# Binding a Pedobacter response regulator receiver

An aspartate juts from the start of a helix in this target, a response regulator receiver from Pedobacter. Nonpolar side chains follow it along the helix, and a proline-containing loop lies alongside.

Target sequence: MGKEVFILEDDKDIGFILNHVLFEHGYQVSVYENLSDIRQGLDDHLPDLLLMDVRLPDGNGLDLCAELKSAEGDSLPILMMSADLDVHLNSICVADEFIAKPFDLNVILGKIEFHLRKAG

Starting minibinder, 76 residues: MSEVERKVINKAGYLIRLFQLLKMYKDYAKEAKEAGESEELVRHAERMPRKFKKEIPRTQRELAELIEELIEELNQ

This is the structural model for those sequences.
Amino acid sequence: MGKEVFILEDDKDIGFILNHVLFEHGYQVSVYENLSDIRQGLDDHLPDLLLMDVRLPDGNGLDLCAELKSAEGDSLPILMMSADLDVHLNSICVADEFIAKPFDLNVILGKIEFHLRKAG
Amino acid sequence: MSEVERKVINKAGYLIRLFQLLKMYKDYAKEAKEAGESEELVRHAERMPRKFKKEIPRTQRELAELIEELIEELNQ
Repeated sequence: MGKEVFILEDDKDIGFILNHVLFEHGYQVSVYENLSDIRQGLDDHLPDLLLMDVRLPDGNGLDLCAELKSAEGDSLPILMMSADLDVHLNSICVADEFIAKPFDLNVILGKIEFHLRKAG
Repeated sequence: MSEVERKVINKAGYLIRLFQLLKMYKDYAKEAKEAGESEELVRHAERMPRKFKKEIPRTQRELAELIEELIEELNQ
């Protein structure tokens, strides 16, 4: 069984493509479209890596990131995706990485692999 | 840097990314189809260029408006 990745992405096309690409590279993948749903998934169990949008229909992914980092520390790599990577987002600096949207699929794959090896 | 200057830079960068990703997703959809990937994947991949094509003209207009604001600010 490969490493498990949770993806929080409300765009159905991006979510489907990411799911397919990661599955083809040996990952187990769960895609969530809003904060409410991923919080329920996280209550059930934690993944090996979390990839999530900053902006969701029902809130801000940075708040969830801060909660998880407070509870789990460095044991859960969290990669944030943002359309606006300006200085304001980086000043909070809780996530393991910030990735500019729109993104290159190979860049995402490389960053996931890097952070899973670093954690492992 | 003024707020208008920052908005111009961010909008221009966003526009460049829209063109880059339009090409990337067109290529991805073509390669997926040629590789015999599922029709569902190809359908999702083909929708991505459509999203970018709709957004580009709007982003171009917004950038032009911001450039006019910047020119006015710099003439003060």

Every structure and effect described here was computed rather than measured. Replacements always refer to the binder, and each design was built on the baseline, the best design up to that point.

## The nonpolar face of the target helix

The first design combined p.Glu40Asp and p.Leu41Lys in binder helix 2. Both original residues lay against target Phe16, and the leucine also reached His20. Predicted affinity was lower. No reliable binding geometry emerged, but a charged lysine probably made a poor cover for those rings.

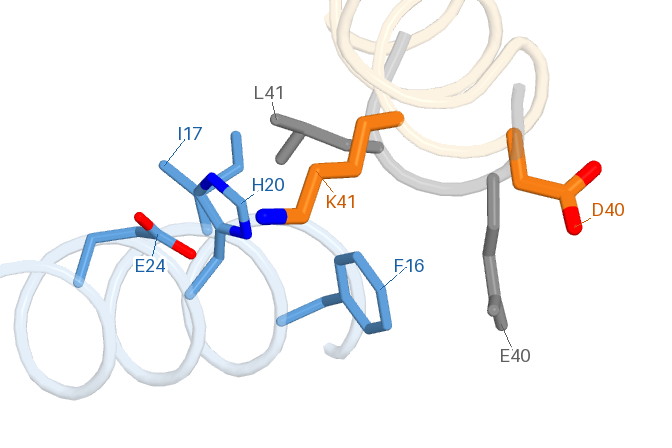
Replacements p.Leu41Lys and p.Glu40Asp are overlaid on the earlier pose, with old side chains gray, new ones orange, and target Phe16, Ile17, His20 and Glu24 blue. Dashes in these pictures mark polar contacts in a single prediction; the text counts only contacts that most of the models share.

Next came p.Tyr28Phe in helix 1 and p.Phe52Leu in helix 2. The tyrosine had rested on target Ile17, Val21 and Leu105, while Phe52 had no lasting partner. This design came out ahead in the prediction and became the baseline. Binder Phe28 kept the same neighbours, and Leu52 reached target Pro102, possibly burying more nonpolar surface.

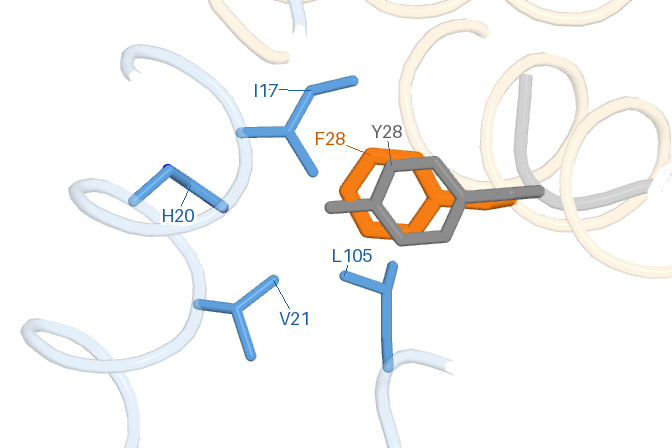
Replacement p.Tyr28Phe is shown with target Ile17, His20, Val21 and Leu105.

The pair p.Arg6Phe and p.Met48Lys changed an unengaged helix 1 arginine and a helix 2 methionine lying on target Asp13 and Ile14. A large predicted loss followed, with the binder's placement uncertain. Burying a charge against Ile14 may have cost more than the nearby aspartate could repay.

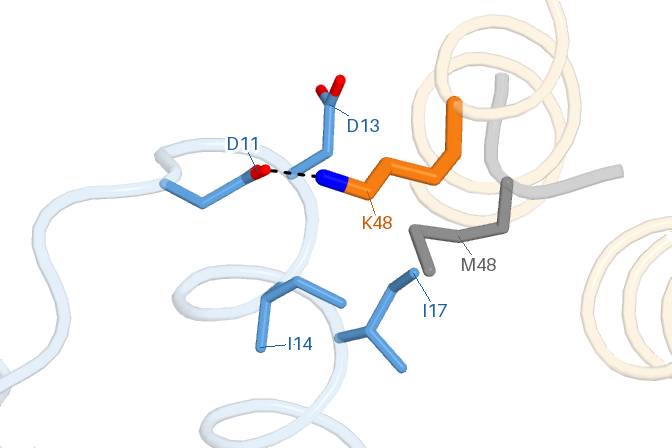
Replacement p.Met48Lys appears beside target Asp11, Asp13, Ile14 and Ile17.

Another design joined p.Phe28Leu, p.Leu41Ser and p.Lys51Glu. On the target, the phenylalanine had covered Ile17, Val21 and Leu105, the leucine had met Phe16 and His20, and the helix 2 lysine had formed salt bridges with Asp11 and Asp13. It fell far behind in the prediction and had no dependable pose. Charge repulsion and reduced nonpolar packing were both plausible causes.

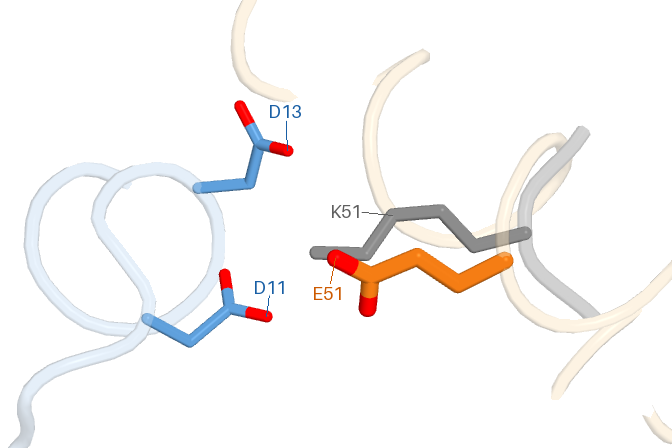
Replacement p.Lys51Glu is overlaid on the earlier pose near target Asp11 and Asp13.

With p.Arg6Met and p.Phe28Tyr, the unengaged arginine changed again and the ring facing target Ile17, Val21 and Leu105 regained its hydroxyl. Predicted affinity was essentially unchanged, so the baseline stayed. Binder Met6 found no partner, and Tyr28 kept the ring's contacts. Either ring seemed acceptable, hinting that Leu52 lay behind the earlier gain.

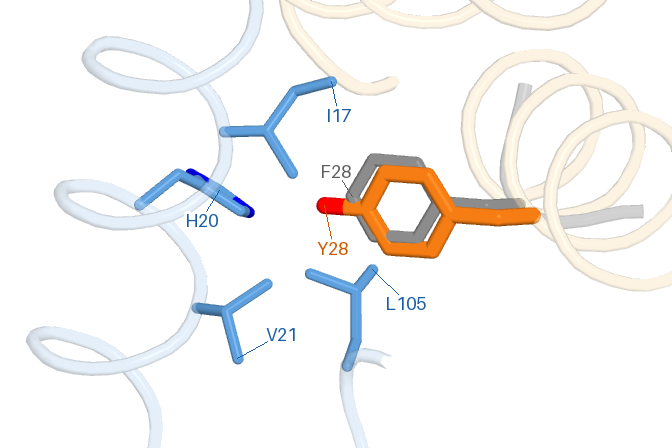
Replacement p.Phe28Tyr is shown with target Ile17, His20, Val21 and Leu105.

## The aspartate and the proline loop

Replacements p.Arg17Gln and p.His44Glu altered a helix 1 arginine that grazed target Lys101 and Pro102, and a helix 2 histidine that hydrogen-bonded to target Asp13 while touching Lys12 and Phe16. The design badly underperformed in silico and could not be placed reliably. Repulsion between the new glutamate and Asp13 was a likely contributor.

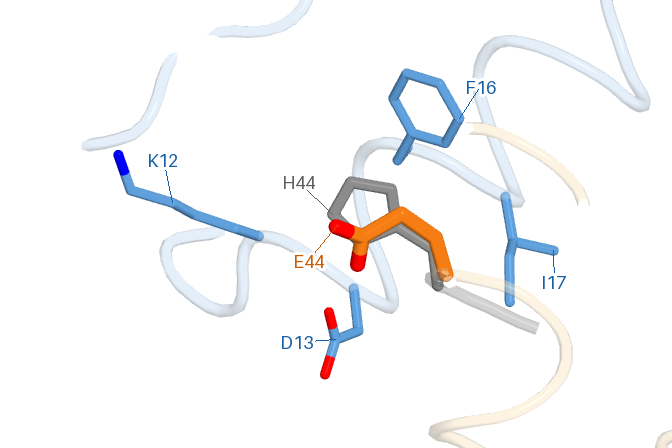
Replacement p.His44Glu appears with target Lys12, Asp13, Phe16 and Ile17.

The same arginine, at the fringe of target Lys101 and Pro102, was changed by p.Arg17Trp, alongside p.Glu65Arg at a noncontacting helix 2 position. The result was a predicted gain, and both were carried forward. Binder Trp17 hydrogen-bonded to the backbone of target Pro102 and leaned on Asp104, while binder Met48 picked up target Ile17. Arg65 remained unengaged, so the indole, a broad ring with a hydrogen-bond donor, seemed the likelier cause.

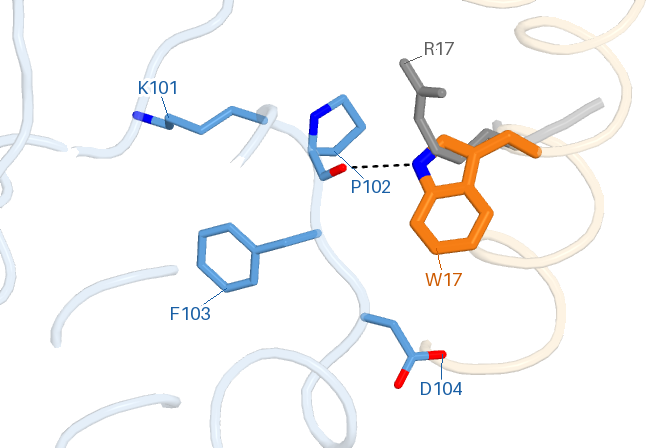
Replacement p.Arg17Trp is shown beside target Lys101, Pro102, Phe103 and Asp104.

Helix 1 then received p.Leu21Tyr, p.Met24Ala and p.Phe28Trp. The leucine had touched target Pro102, Phe103 and Asp104; the methionine, Asp104 and Leu105; and the phenylalanine, Ile17, Val21 and Leu105. Predicted affinity was much lower, with no convincing arrangement of the complex. Larger rings may have crowded the interface while alanine gave up packing.

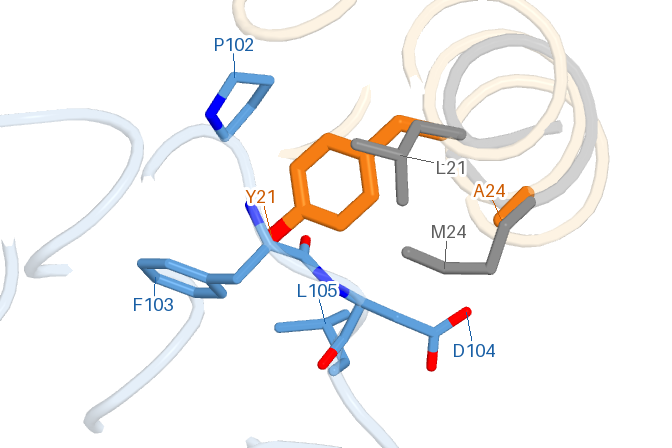
Replacements p.Leu21Tyr and p.Met24Ala are overlaid on the earlier pose by target Pro102 through Leu105.

In the design carrying p.Tyr14Ile and p.Ala45Val, the original helix 1 tyrosine had sat on target Pro102, and the helix 2 alanine had brushed target Ile17. It came out behind in the prediction. The binder adopted a different pose, with its Ile14 against target Asp13, Ile14 and Ile17, and its Val45 out of steady contact. Perhaps the tyrosine had helped hold the original orientation.

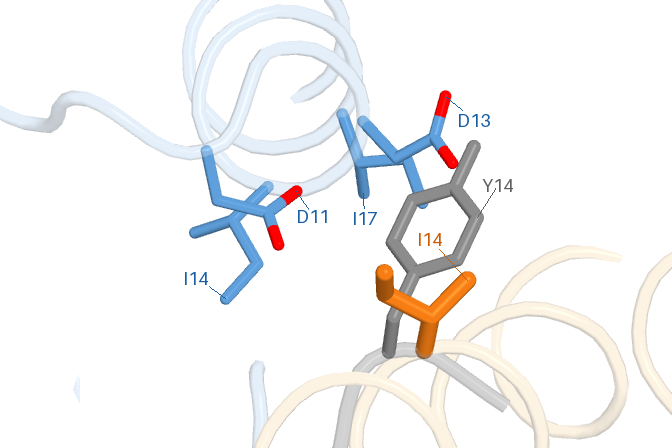
Replacement p.Tyr14Ile is shown near target Asp11, Asp13, Ile14 and Ile17, with the old binder overlaid on the new pose.

Next, p.Glu5Lys changed a noncontacting helix 1 residue, and p.Trp17Arg removed the indole from target Pro102 and Asp104. This brought a predicted loss. Binder Lys5 stayed free, and Arg17 touched Pro102 without the hydrogen bond. Binder Met24, Tyr25 and His44 lost their respective links to target Asp104, the Phe103 backbone and Lys12. In this setting, tryptophan apparently helped seat the binder on the loop.

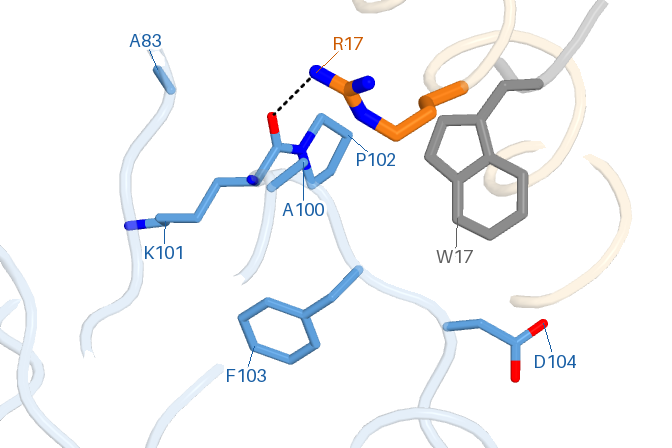
Replacement p.Trp17Arg appears with target Ala83 and Ala100 through Asp104.

Helix 2 took p.Glu39Asp, at a position without steady contact, and p.His44Arg, where histidine had met target Lys12, Asp13 and Phe16. The prediction was about level, and neither replacement was kept. Binder Asp39 remained free, while Arg44 retained the histidine's neighbours and formed a salt bridge with Asp13. Binder Leu41 also reached target Ile17. The new charge pair seemed to offer little over the histidine's hydrogen bond here.

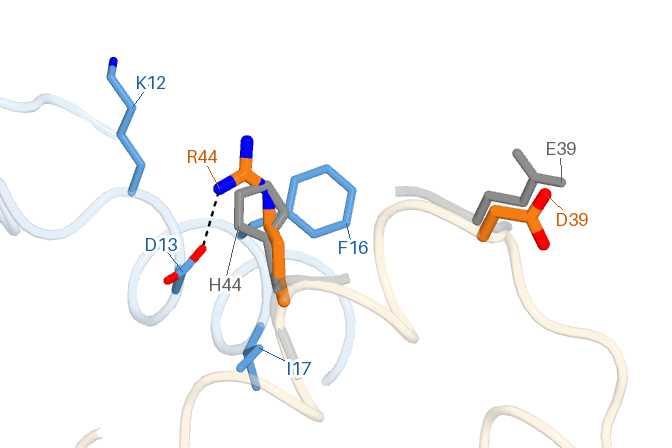
Replacements p.His44Arg and p.Glu39Asp are shown with target Lys12, Asp13, Phe16 and Ile17.

The following design combined p.Trp17Arg, p.Leu21Ala and p.His44Arg. The tryptophan had engaged target Pro102 and Asp104, the leucine Pro102 through Asp104, and the histidine Lys12, Asp13 and Phe16. It far outperformed the baseline in silico and took its place.

Binder Arg17 now lay along target Ala100 and Lys101, hydrogen-bonding to the latter's backbone. Binder Ala21 touched only Pro102, and Arg44 paired with target Asp13 while resting on Phe16. Elsewhere, binder Tyr14 gained target Ala83 and Lys101, Tyr25 traded target Phe103 and Leu105 for Ile17, and Met48 left that isoleucine. Neither arginine had brought a gain in its earlier design, so the small alanine may have let the helices settle in a way that suited them, although it was never tested alone.

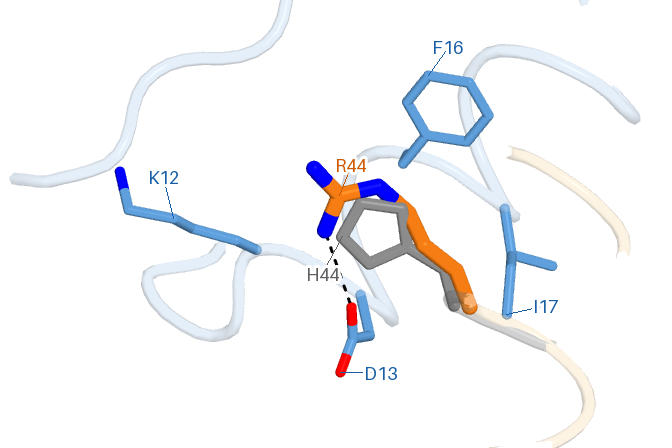
Replacement p.His44Arg appears beside target Lys12, Asp13, Phe16 and Ile17.

## The acidic patch and its surroundings

Replacements p.Arg44Glu and p.Arg47Lys changed helix 2 arginines that both formed salt bridges with target Asp13. Predicted affinity was lower. Binder Lys47 preserved its bridge, whereas Glu44 lay on target Phe16 and Ile17 with its negative charge near Asp13, which probably explained the loss. Binder Met48 also regained target Ile17 as Leu41 left it.

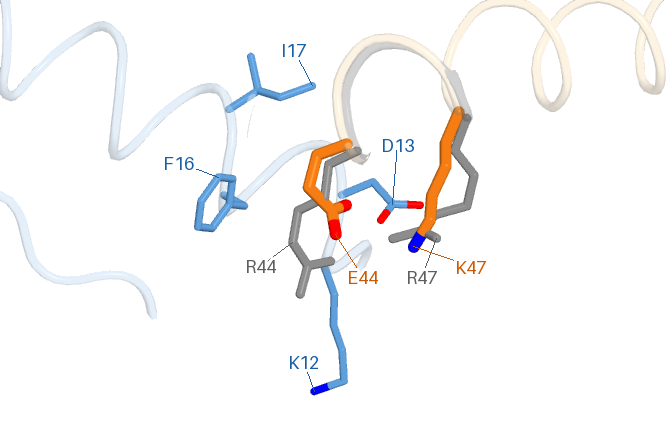
Replacements p.Arg44Glu and p.Arg47Lys are shown with target Lys12, Asp13, Phe16 and Ile17.

Then came p.Phe28Ala, p.Arg44Ser and p.Ala45Lys. The ring had covered target Ile17, Val21 and Leu105, the arginine had engaged Asp13 and Phe16, and the alanine had skimmed Ile17. The predicted loss was large. Binder Ser44 hydrogen-bonded to Asp13, and both it and Lys45 touched Ile17, but Ala28 no longer held any contact. These additions apparently could not make up for the missing ring and salt bridge.

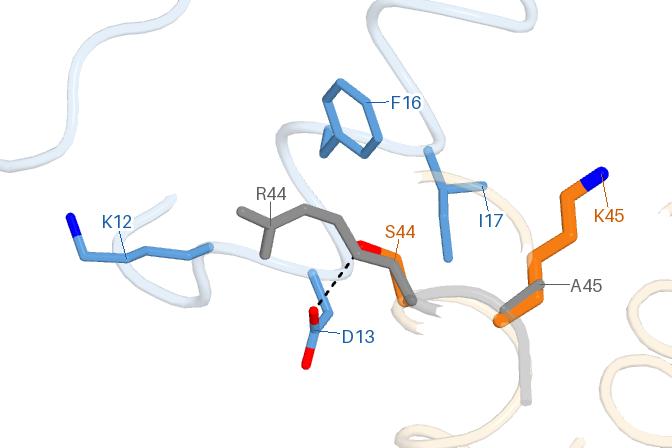
Replacements p.Arg44Ser and p.Ala45Lys appear near target Lys12, Asp13, Phe16 and Ile17.

A further design carried p.Glu37Arg, p.Arg44Met and p.Lys51Ala. The glutamate, in the binder's loop, had sat near the like charge of target Glu24; the arginine had paired with target Asp13, and the lysine with Asp11 and Asp13. It came out far behind in the prediction. Binder Arg37 made a salt bridge to Glu24 and a hydrogen bond to target His20, but Met44 offered only packing and Ala51 lost contact. The charge pairs surrendered at the aspartates probably outweighed the new interactions.

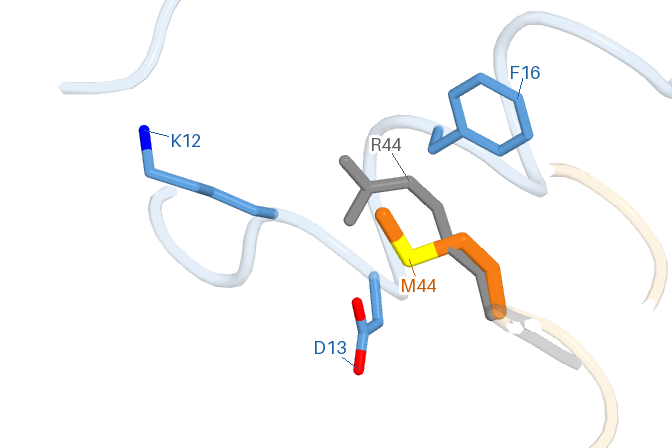
Replacement p.Arg44Met is shown with target Lys12, Asp13 and Phe16.

The pair p.Arg17Trp and p.Leu52Lys altered the arginine along target Ala100 and Lys101 and the leucine on target Pro102. Predicted affinity dropped sharply, and the binding geometry was unresolved. Lysine likely suited the nonpolar proline poorly, and tryptophan, though favored earlier, may no longer have fitted the rearranged interface.

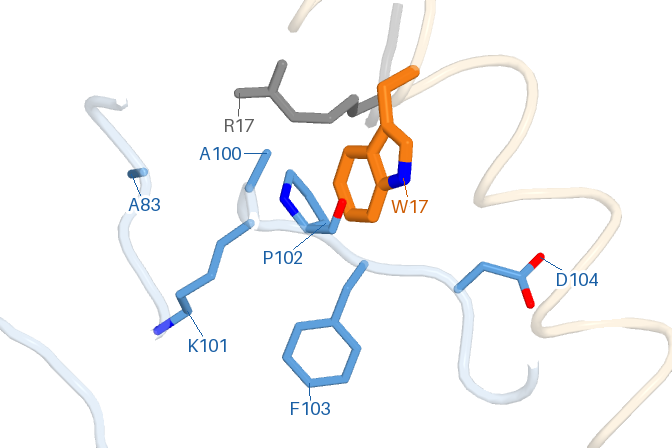
Replacement p.Arg17Trp is overlaid on the earlier pose beside target Ala83 and Ala100 through Asp104.

Replacements p.Ala21Thr, p.Leu41Arg and p.Arg44Asn changed the alanine on target Pro102, the leucine on target Phe16, Ile17 and His20, and the arginine paired with target Asp13. The design underperformed by a wide margin in silico, leaving no trustworthy pose to interpret. Added bulk at the loop, a charge on the nonpolar face and a lost salt bridge could each have contributed.

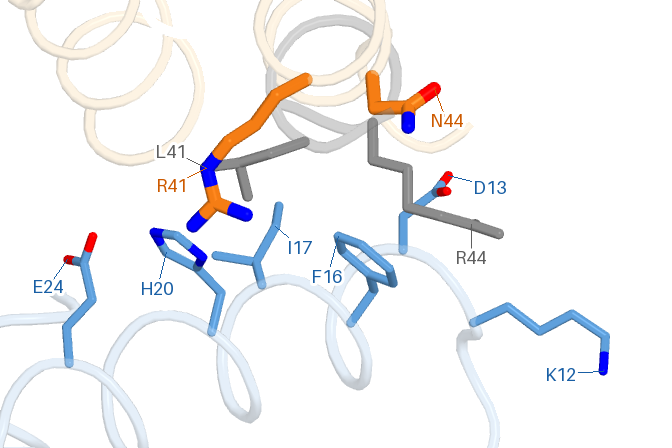
Replacements p.Arg44Asn and p.Leu41Arg are overlaid on the earlier pose near target Asp13, Phe16, Ile17 and His20.

## The whole interface

The best design carried p.Leu21Ala, p.Tyr28Phe, p.His44Arg, p.Phe52Leu and p.Glu65Arg, with position 17 back at its original arginine. Its predicted affinity was far higher than that of the starting binder, and its interface was modelled with confidence.

Final sequence: MSEVERKVINKAGYLIRLFQALKMYKDFAKEAKEAGESEELVRRAERMPRKLKKEIPRTQRELARLIEELIEELNQ

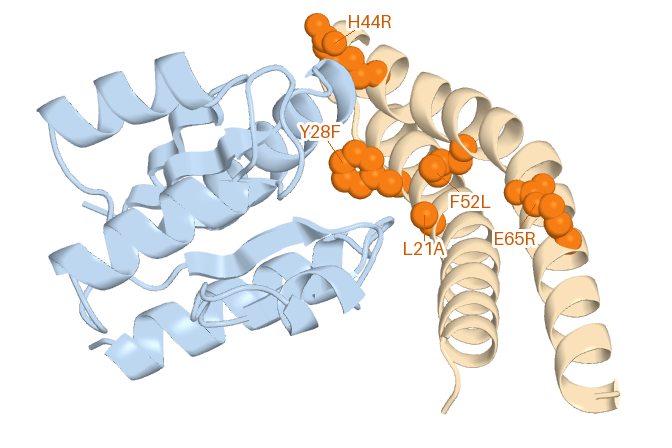
The final complex is shown with the target pale blue, the binder pale orange, and side chains that differ from the start as orange spheres.

Opposite target Asp11 and Asp13, the predictions favored positive side chains at binder positions 44, 47 and 51, although histidine served about as well at 44 in an earlier baseline. Over the target's nonpolar helix face, they favored phenylalanine or tyrosine at binder position 28, leucine at 41 and methionine at 48. Around target Pro102, the preferred binder combination was Tyr14, a small Ala21, a nonpolar Leu52 and a side chain at 17 able to hydrogen-bond to the loop's backbone: tryptophan alongside Leu21, or arginine in the final arrangement.

Designs fared worse in the predictions when they put acids opposite the aspartates, charges at binder positions 41, 48 or 52, or a nonaromatic residue at 28. Because replacements were always made in groups, each of these preferences remained an inference.